The target is a bacterial DUF1579 domain-containing protein.

Target sequence: MTHTFLLEEGTWSARGFLVDNDGVRNPVEGQVTTTHAEDQWMHEGYMRVLAFPPVELSSIYEIVPFHEGSDITQWKSVNPVLGELSGTFTLVDDSILSVYHSPDGTYVGTEYLRKVSPDVYQNRGVLTSSANRVSSWCVELIRTKSGS

Starting minibinder: GAISKRELYDKVMEYLRDMYRETTDPEKRRKVEEIMREAERLYNRIDNLNDFIRSLYYYAMENYPDDGFDDLRYLLGSGMYHFPF

Modelled complex:
Amino acid sequence: MTHTFLLEEGTWSARGFLVDNDGVRNPVEGQVTTTHAEDQWMHEGYMRVLAFPPVELSSIYEIVPFHEGSDITQWKSVNPVLGELSGTFTLVDDSILSVYHSPDGTYVGTEYLRKVSPDVYQNRGVLTSSANRVSSWCVELIRTKSGS
Amino acid sequence: GAISKRELYDKVMEYLRDMYRETTDPEKRRKVEEIMREAERLYNRIDNLNDFIRSLYYYAMENYPDDGFDDLRYLLGSGMYHFPF
Repeated sequence: MTHTFLLEEGTWSARGFLVDNDGVRNPVEGQVTTTHAEDQWMHEGYMRVLAFPPVELSSIYEIVPFHEGSDITQWKSVNPVLGELSGTFTLVDDSILSVYHSPDGTYVGTEYLRKVSPDVYQNRGVLTSSANRVSSWCVELIRTKSGS
Repeated sequence: GAISKRELYDKVMEYLRDMYRETTDPEKRRKVEEIMREAERLYNRIDNLNDFIRSLYYYAMENYPDDGFDDLRYLLGSGMYHFPF
């Protein structure tokens, strides 16, 4: 299956909800942008947790480009609380799957990005510690800008 | 579980100490000192992690909204939501 999210440059709006450590749902909205350089893909953006007060979070991912013929790659992302996360993106038919961990393995996360159309992806994920949910999320990604 | 109150407090105080050392603006240094005192006061009075975070977040937002503390609020928010999007 051909993928557009991450595998093409572009900007995507995000909307959905986050379940926190206490099991409380909070709406989220945000924007992420993928750009491709020769030896490194970047994926970066922000999310606003629509609680009271609203809280804005940011992220930056450094992604090793997929090799010709490969369906897996590696990424890293620095988080001020979780540390330098290391993970993989694996292409599995209509989905991009990710498994990742914090430097000492305290936090382990998994998520998928399911292609609904070239311009729409569904994202579901969970972050765990000691096999217990720390957070989980349900986000829809809608492409707002194509290409570079 | 989620990050502990002590671990988050230590990260907050380290961030503020670094900012204090690196800024040359006396007014900014005074504001950093004020936030550090409030963080310590809230840490000692509030047991729950999320309540501590909200109180300090609100204090910084209300008293220093345009004073270059966006990254502090990002750190605090990350301690509450653990959201690696």

All structures and changes in binding described here come from computer prediction, with no laboratory measurement behind them.

The first mutant of the binder, K28I+M61Y+H82P, comes out ahead of the starting design in the prediction. In helix 3, Y61 extends methionine's contact with target P53 to P54, plausibly because a flat ring suits prolines. In the C-terminal loop, P82 gives up histidine's contact with target Y107 but keeps V134 and the backbone hydrogen bond to S135, and it may stiffen the loop. Position 28, in helix 2, stays off the interface. No single mutation can be credited, and all three pass into the running best.

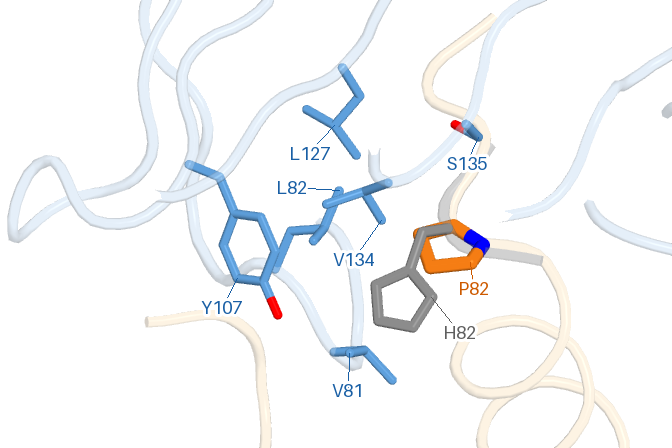
H82P beside target Y107, V134 and S135, with the old side chain gray, the new one orange and target residues blue. Dashes in these pictures mark polar contacts in a single prediction; only those that persist from model to model count as bonds in the text.

With L8V+F85M, predicted affinity decreases sharply from the running best. The binder's terminal F85 lies against target V32, M47 and L57 and their strand neighbors, whereas methionine holds only backbone hydrogen bonds to target S59 and Y61. A flexible chain seems a poor substitute for the ring. V8, in helix 1, also loses a faint contact with target V81.

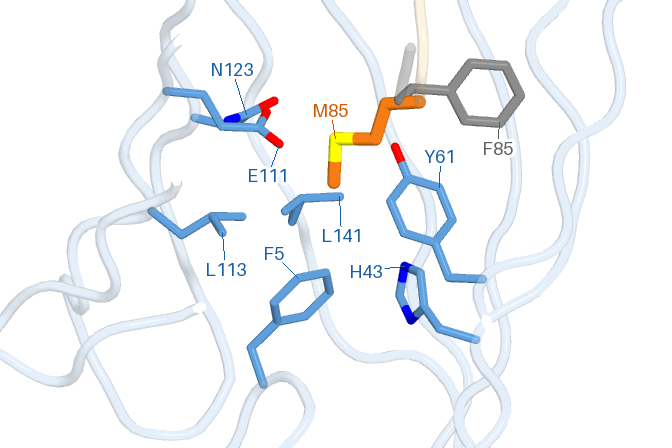
F85M among target H43, Y61, E111 and L113.

A2S+R54E+F83M is predicted to be strongly deleterious. In the binder's C-terminal loop, M83 retains target M47 and L57 but lets go of L18 and W137, suggesting that it cannot span this hydrophobic patch as phenylalanine does. Near the N-terminus, S2 trades a backbone hydrogen bond to target S129 for a hydrogen bond to D104. E54, in helix 3, loses arginine's light touch on target F52.

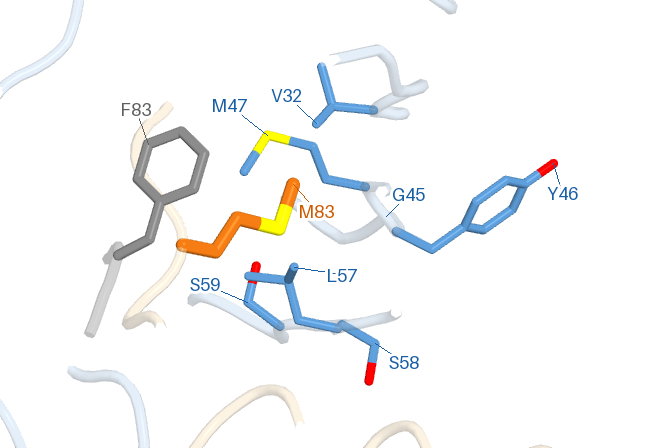
F83M with target M47, L57 and S59.

A2I+S78T+F83L falls far behind the running best in the prediction. Of the target residues that binder F83 reaches, leucine keeps only L18, so hydrophobicity alone appears insufficient. I2 meets target V134 in place of the bond to S129, while T78, in helix 4, preserves serine's contacts with target P80 and V81.

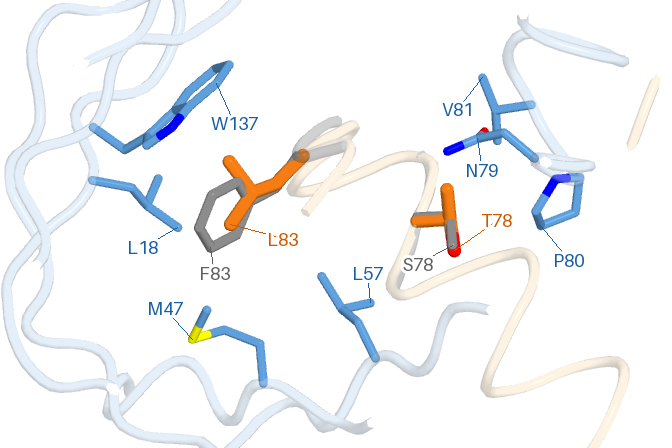
F83L and S78T with target L18, M47, P80 and V81.

The mutant Y57F+L75W is predicted to be very damaging. Binder F57, in helix 3, still rests against target P53 and V55 but lacks the hydroxyl that bonds to the P54 backbone. W75, in helix 4, touches target P80 just as leucine does. The whole binder shifts, and its N-terminal bonds to target S129 and Y107 break. Either the missing hydroxyl or the added bulk could be responsible.

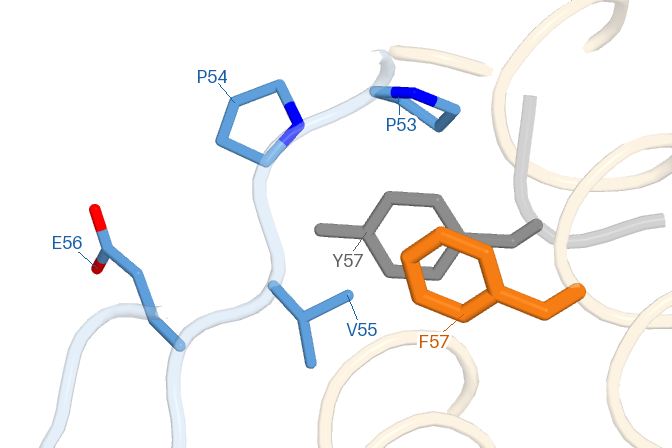
Y57F beside target P53, P54 and V55.

Predicted affinity drops steeply for Y57M+L75S+F85L. The mutant strips the binder of the tyrosine at target P53 and V55, the leucine at target P80 and the terminal aromatic ring. Its placement on the target is too uncertain for new contacts to be read or blame assigned.

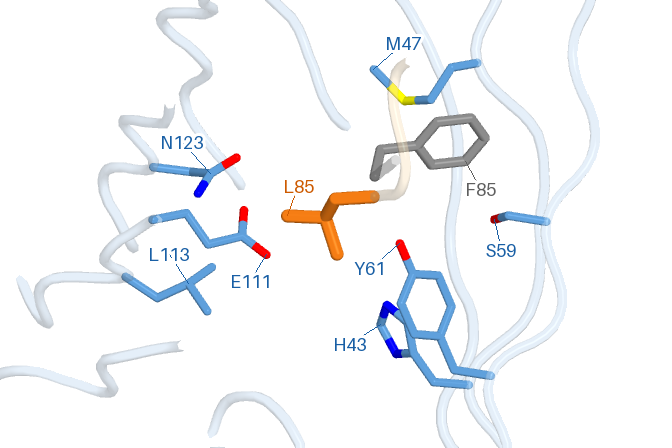
F85L with target M47, S59 and Y61.

Y57M+M80Q+F85W also comes out far behind in the prediction, again without a reliable binding position. Glutamine puts a polar group where binder M80, in helix 4, meets target V55, and tryptophan may be too large for the F85 site. Both ideas remain guesses, especially with binder Y57 removed too.

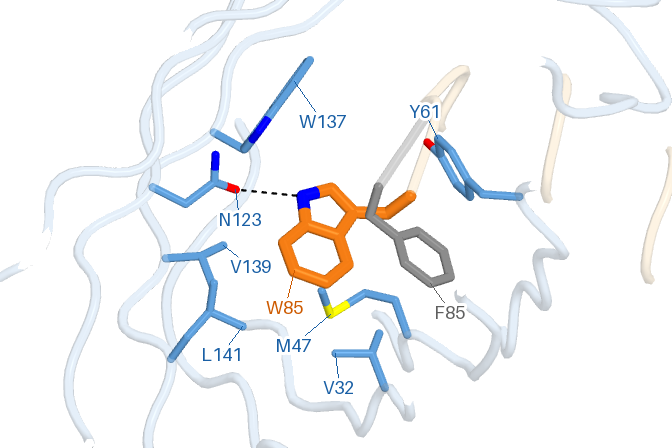
F85W with target V32, M47 and W137.

For Y61D+G77A+F83H, the prediction is strongly deleterious. Binder D61 no longer reaches target P53 and P54, and nearby binder Y57 loses its hold on them too. H83 keeps target L18 and M47 but not L57 or W137. Both changes bring polarity to nonpolar surfaces, a likely cost. A77, in helix 4, only grazes the target around V55 and L57, much like glycine.

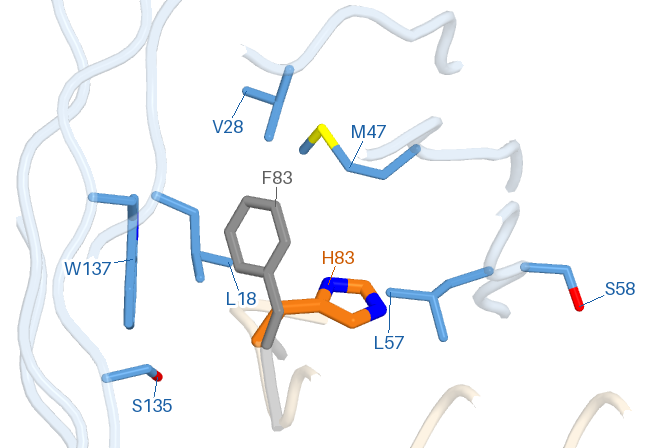
F83H with target L18, M47, L57 and W137.

Y57M+F83Y+P84M produces a large decrease in predicted affinity. Binder P84 nestles among target L82, L85, Y100, L127 and W137, with its backbone bonded to target Y61. Methionine leaves that cluster to lie against target S59 and Y61, and neighboring Y83 retains only target W137, so the proline may help shape the whole loop. M57 keeps target P53 and V55 but loses the bond to P54.

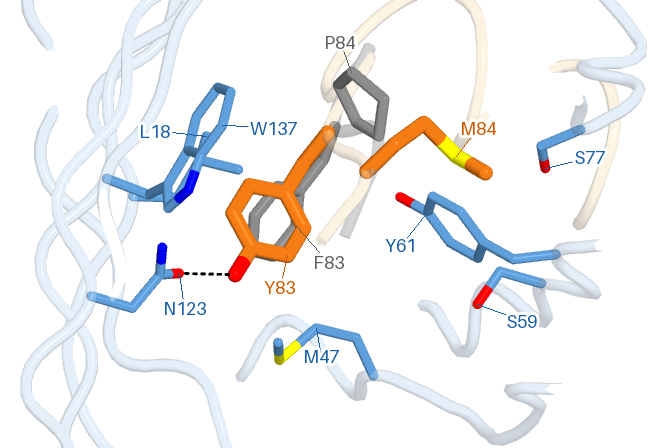
F83Y and P84M with target S59, Y61 and W137.

L49Y+A60V is predicted to be advantageous, and both mutations join the running best. Neither helix 3 position contacts the target consistently, before or after, although binder A2 gains a contact with target Y107. The contacts do little to explain the gain; the larger side chains may steady the binder's own fold.

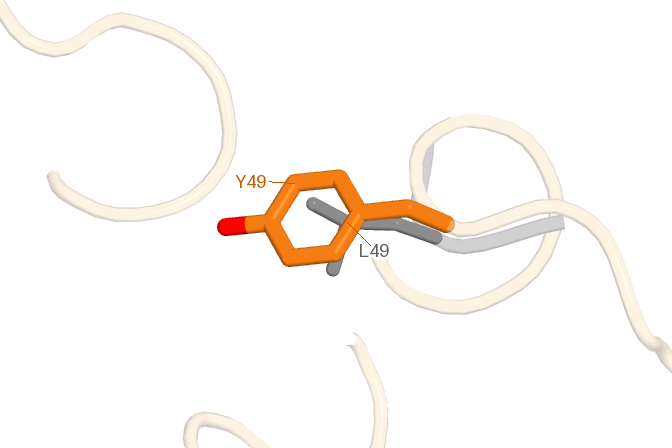
L49Y, with no target residue close enough to be drawn.

Against this new running best, R54Q+P84A+F85L is predicted to be highly damaging. Binder R54 now forms a salt bridge with target D20, which neutral glutamine cannot maintain. A84 keeps only target Y100 from proline's cluster, and L85 keeps only target M47 and a backbone bond to target Y61. Both smaller side chains probably leave hydrophobic space unfilled.

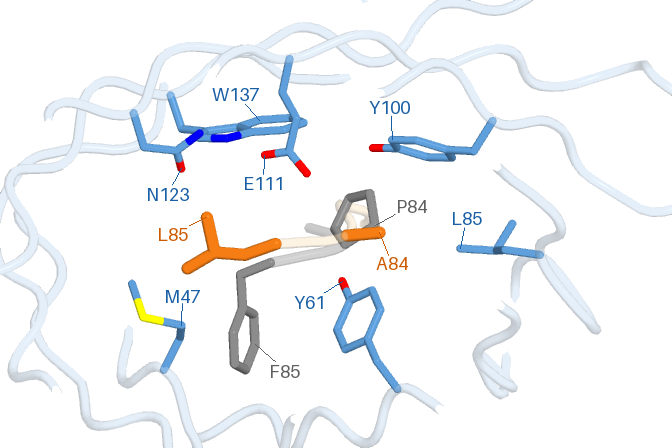
F85L and P84A with target M47, Y61 and Y100.

Predicted affinity decreases markedly with N50D+L75F. In helix 3, binder N50 hydrogen-bonds to target N21 and D22. Aspartate loses those bonds and places a negative charge beside D22, which probably repels it. F75 reaches only target P80, as leucine does, and the binder's N-terminal bonds to target S129 and Y107 disappear.

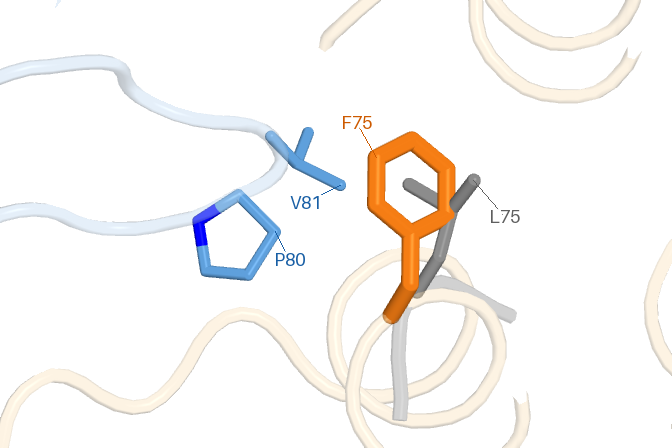
L75F beside target P80 and V81.

L75I+S78Q+P84F lands well behind the running best in the prediction, by a large margin. Binder I75 keeps target P80, and Q78 even adds hydrogen bonds to target N79 and the S58 backbone. F84, however, loses target L82, L127 and W137 and the backbone bond to target Y61, though it touches new neighbors such as target S77. Extra contacts apparently do not compensate for disturbing the proline's seat.

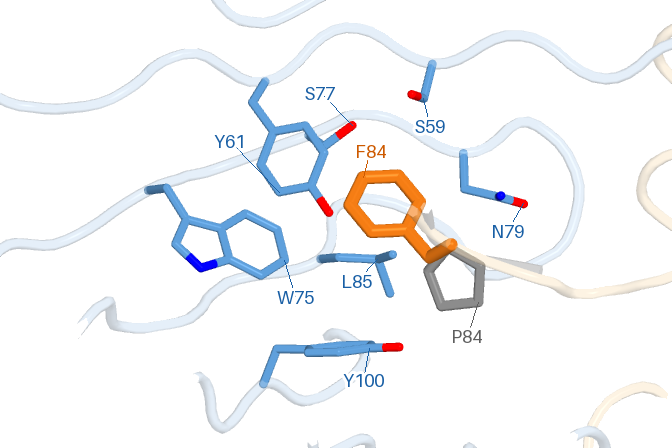
P84F with target Y61, S77, L85 and Y100.

G1N+M80L is predicted to be deleterious, though less severely. Binder L80 loses methionine's contact with target V55, perhaps because the branched side chain has less reach. At the N-terminus, asparagine gives up glycine's fleeting contacts with target T106, S129 and S130.

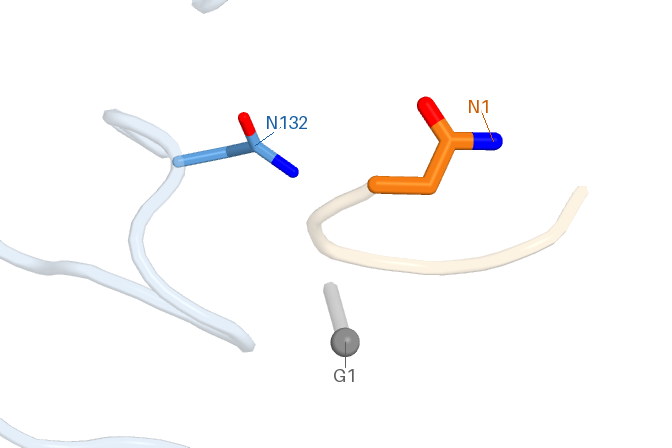
G1N near target N132, with the old binder laid onto the new pose.

I3K+Y61L brings a steep fall in predicted affinity. Binder I3 lies against target V81 and bonds through its backbone to Y107, while charged K3 does neither and merely brushes target N21. Binder L61 loses target P53 and P54, as aspartate did, which suggests that reach or ring shape matters here beyond hydrophobicity.

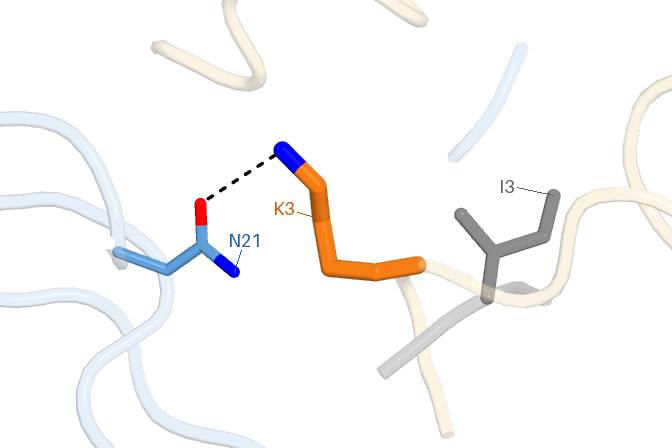
I3K near target N21, with the old binder laid onto the new pose.

The mutant I3S+L75V+F83Y comes out plainly behind in the prediction. With P84 in place, binder Y83 keeps all of phenylalanine's target partners, and V75 still meets target P80. Small, polar S3 detaches, and binder A2 loses target Y107 and S129 with it. The released N-terminus is the likeliest cause, although a cost from the tyrosine hydroxyl cannot be excluded.

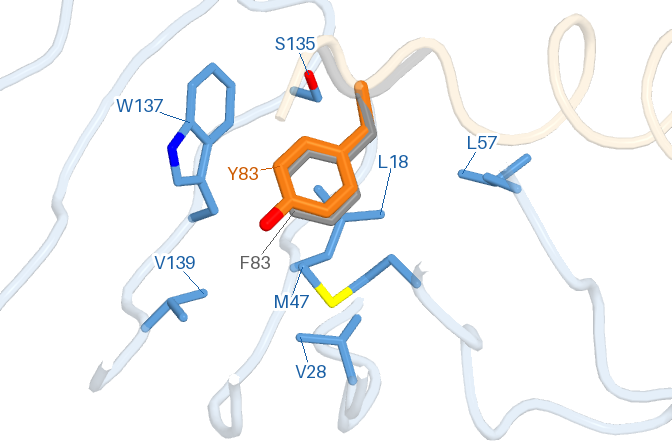
F83Y with target L18, M47, L57 and W137.

For L8F+R54N, predicted affinity decreases by a clear margin. Binder F8 turns a marginal contact with target V81 into a firm one, but N54 forfeits the salt bridge to target D20. The charge pair may be worth more than the added packing, though neither mutation is tested alone.

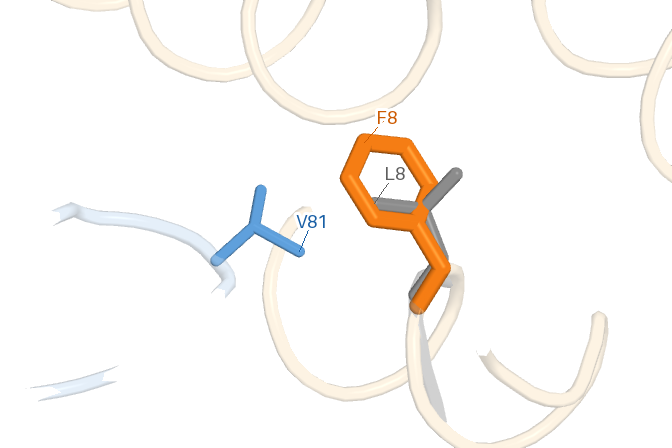
L8F beside target V81.

Y81E+F85L is predicted to be severely damaging. In the C-terminal loop, binder Y81 covers target L18, V49 and V55, whereas glutamate keeps only L18 and brings like charge close to target D20. L85 leaves phenylalanine's site for target Y61 and F89. Binder P82 and P84 lose their backbone bonds to target S135 and Y61, suggesting that the loop has slipped.

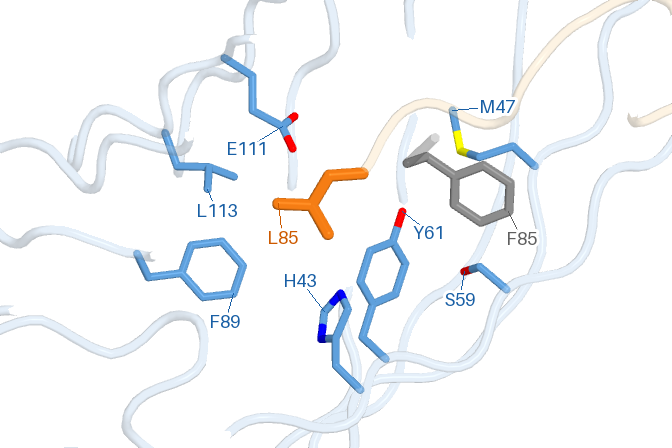
F85L with target Y61, F89 and E111.

The best design overall is K28I+L49Y+A60V+M61Y+H82P, which comes out far ahead of the start in the prediction and has a confidently modelled interface.

Final sequence: GAISKRELYDKVMEYLRDMYRETTDPEIRRKVEEIMREAERLYNRIDNYNDFIRSLYYYVYENYPDDGFDDLRYLLGSGMYPFPF

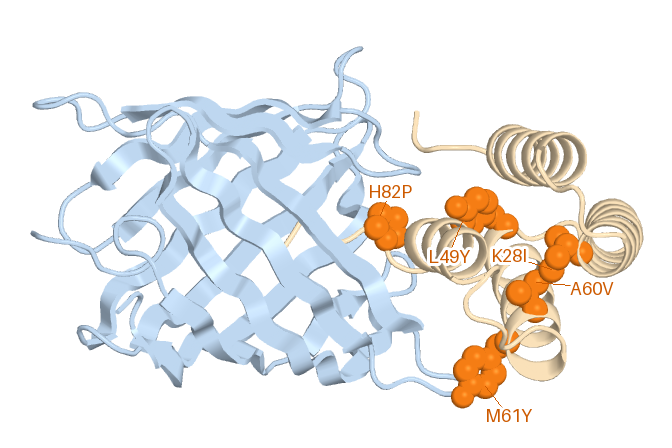
The final complex, with the target pale blue, the binder pale orange and side chains that differ from the start as orange spheres.

The predictions favor a binder whose C-terminal loop, Y81 to F85, fits the target's hydrophobic strands closely. Position 81 suits an aromatic ring over target L18, V49 and V55, and proline at 82 is compatible with the backbone bond to target S135. Position 83 needs a ring spanning target L18, M47, L57 and W137; tyrosine can make those contacts but shows no predicted advantage over phenylalanine. Proline is favored at 84, against target Y100 and W137, and phenylalanine at 85, beside target V32, M47 and L57.

Around that loop, the predictions favor tyrosines at binder 57 and 61 against target P53 and P54, with N50 and R54 complementing target D20, N21 and D22. In helix 4, binder Y74, never varied, meets target L57, S58 and P80, while L75 and S78 cover target P80 and M80 reaches target V55. Hydrophobic binder I3 appears to hold the N-terminus at target V81 and Y107.

The changes to avoid are acidic residues near target D20 and D22, polar residues at binder 3, and replacements for the rings at 83 to 85. Because every mutant combines mutations, these preferences are inferences from the predictions, and no single position has been isolated.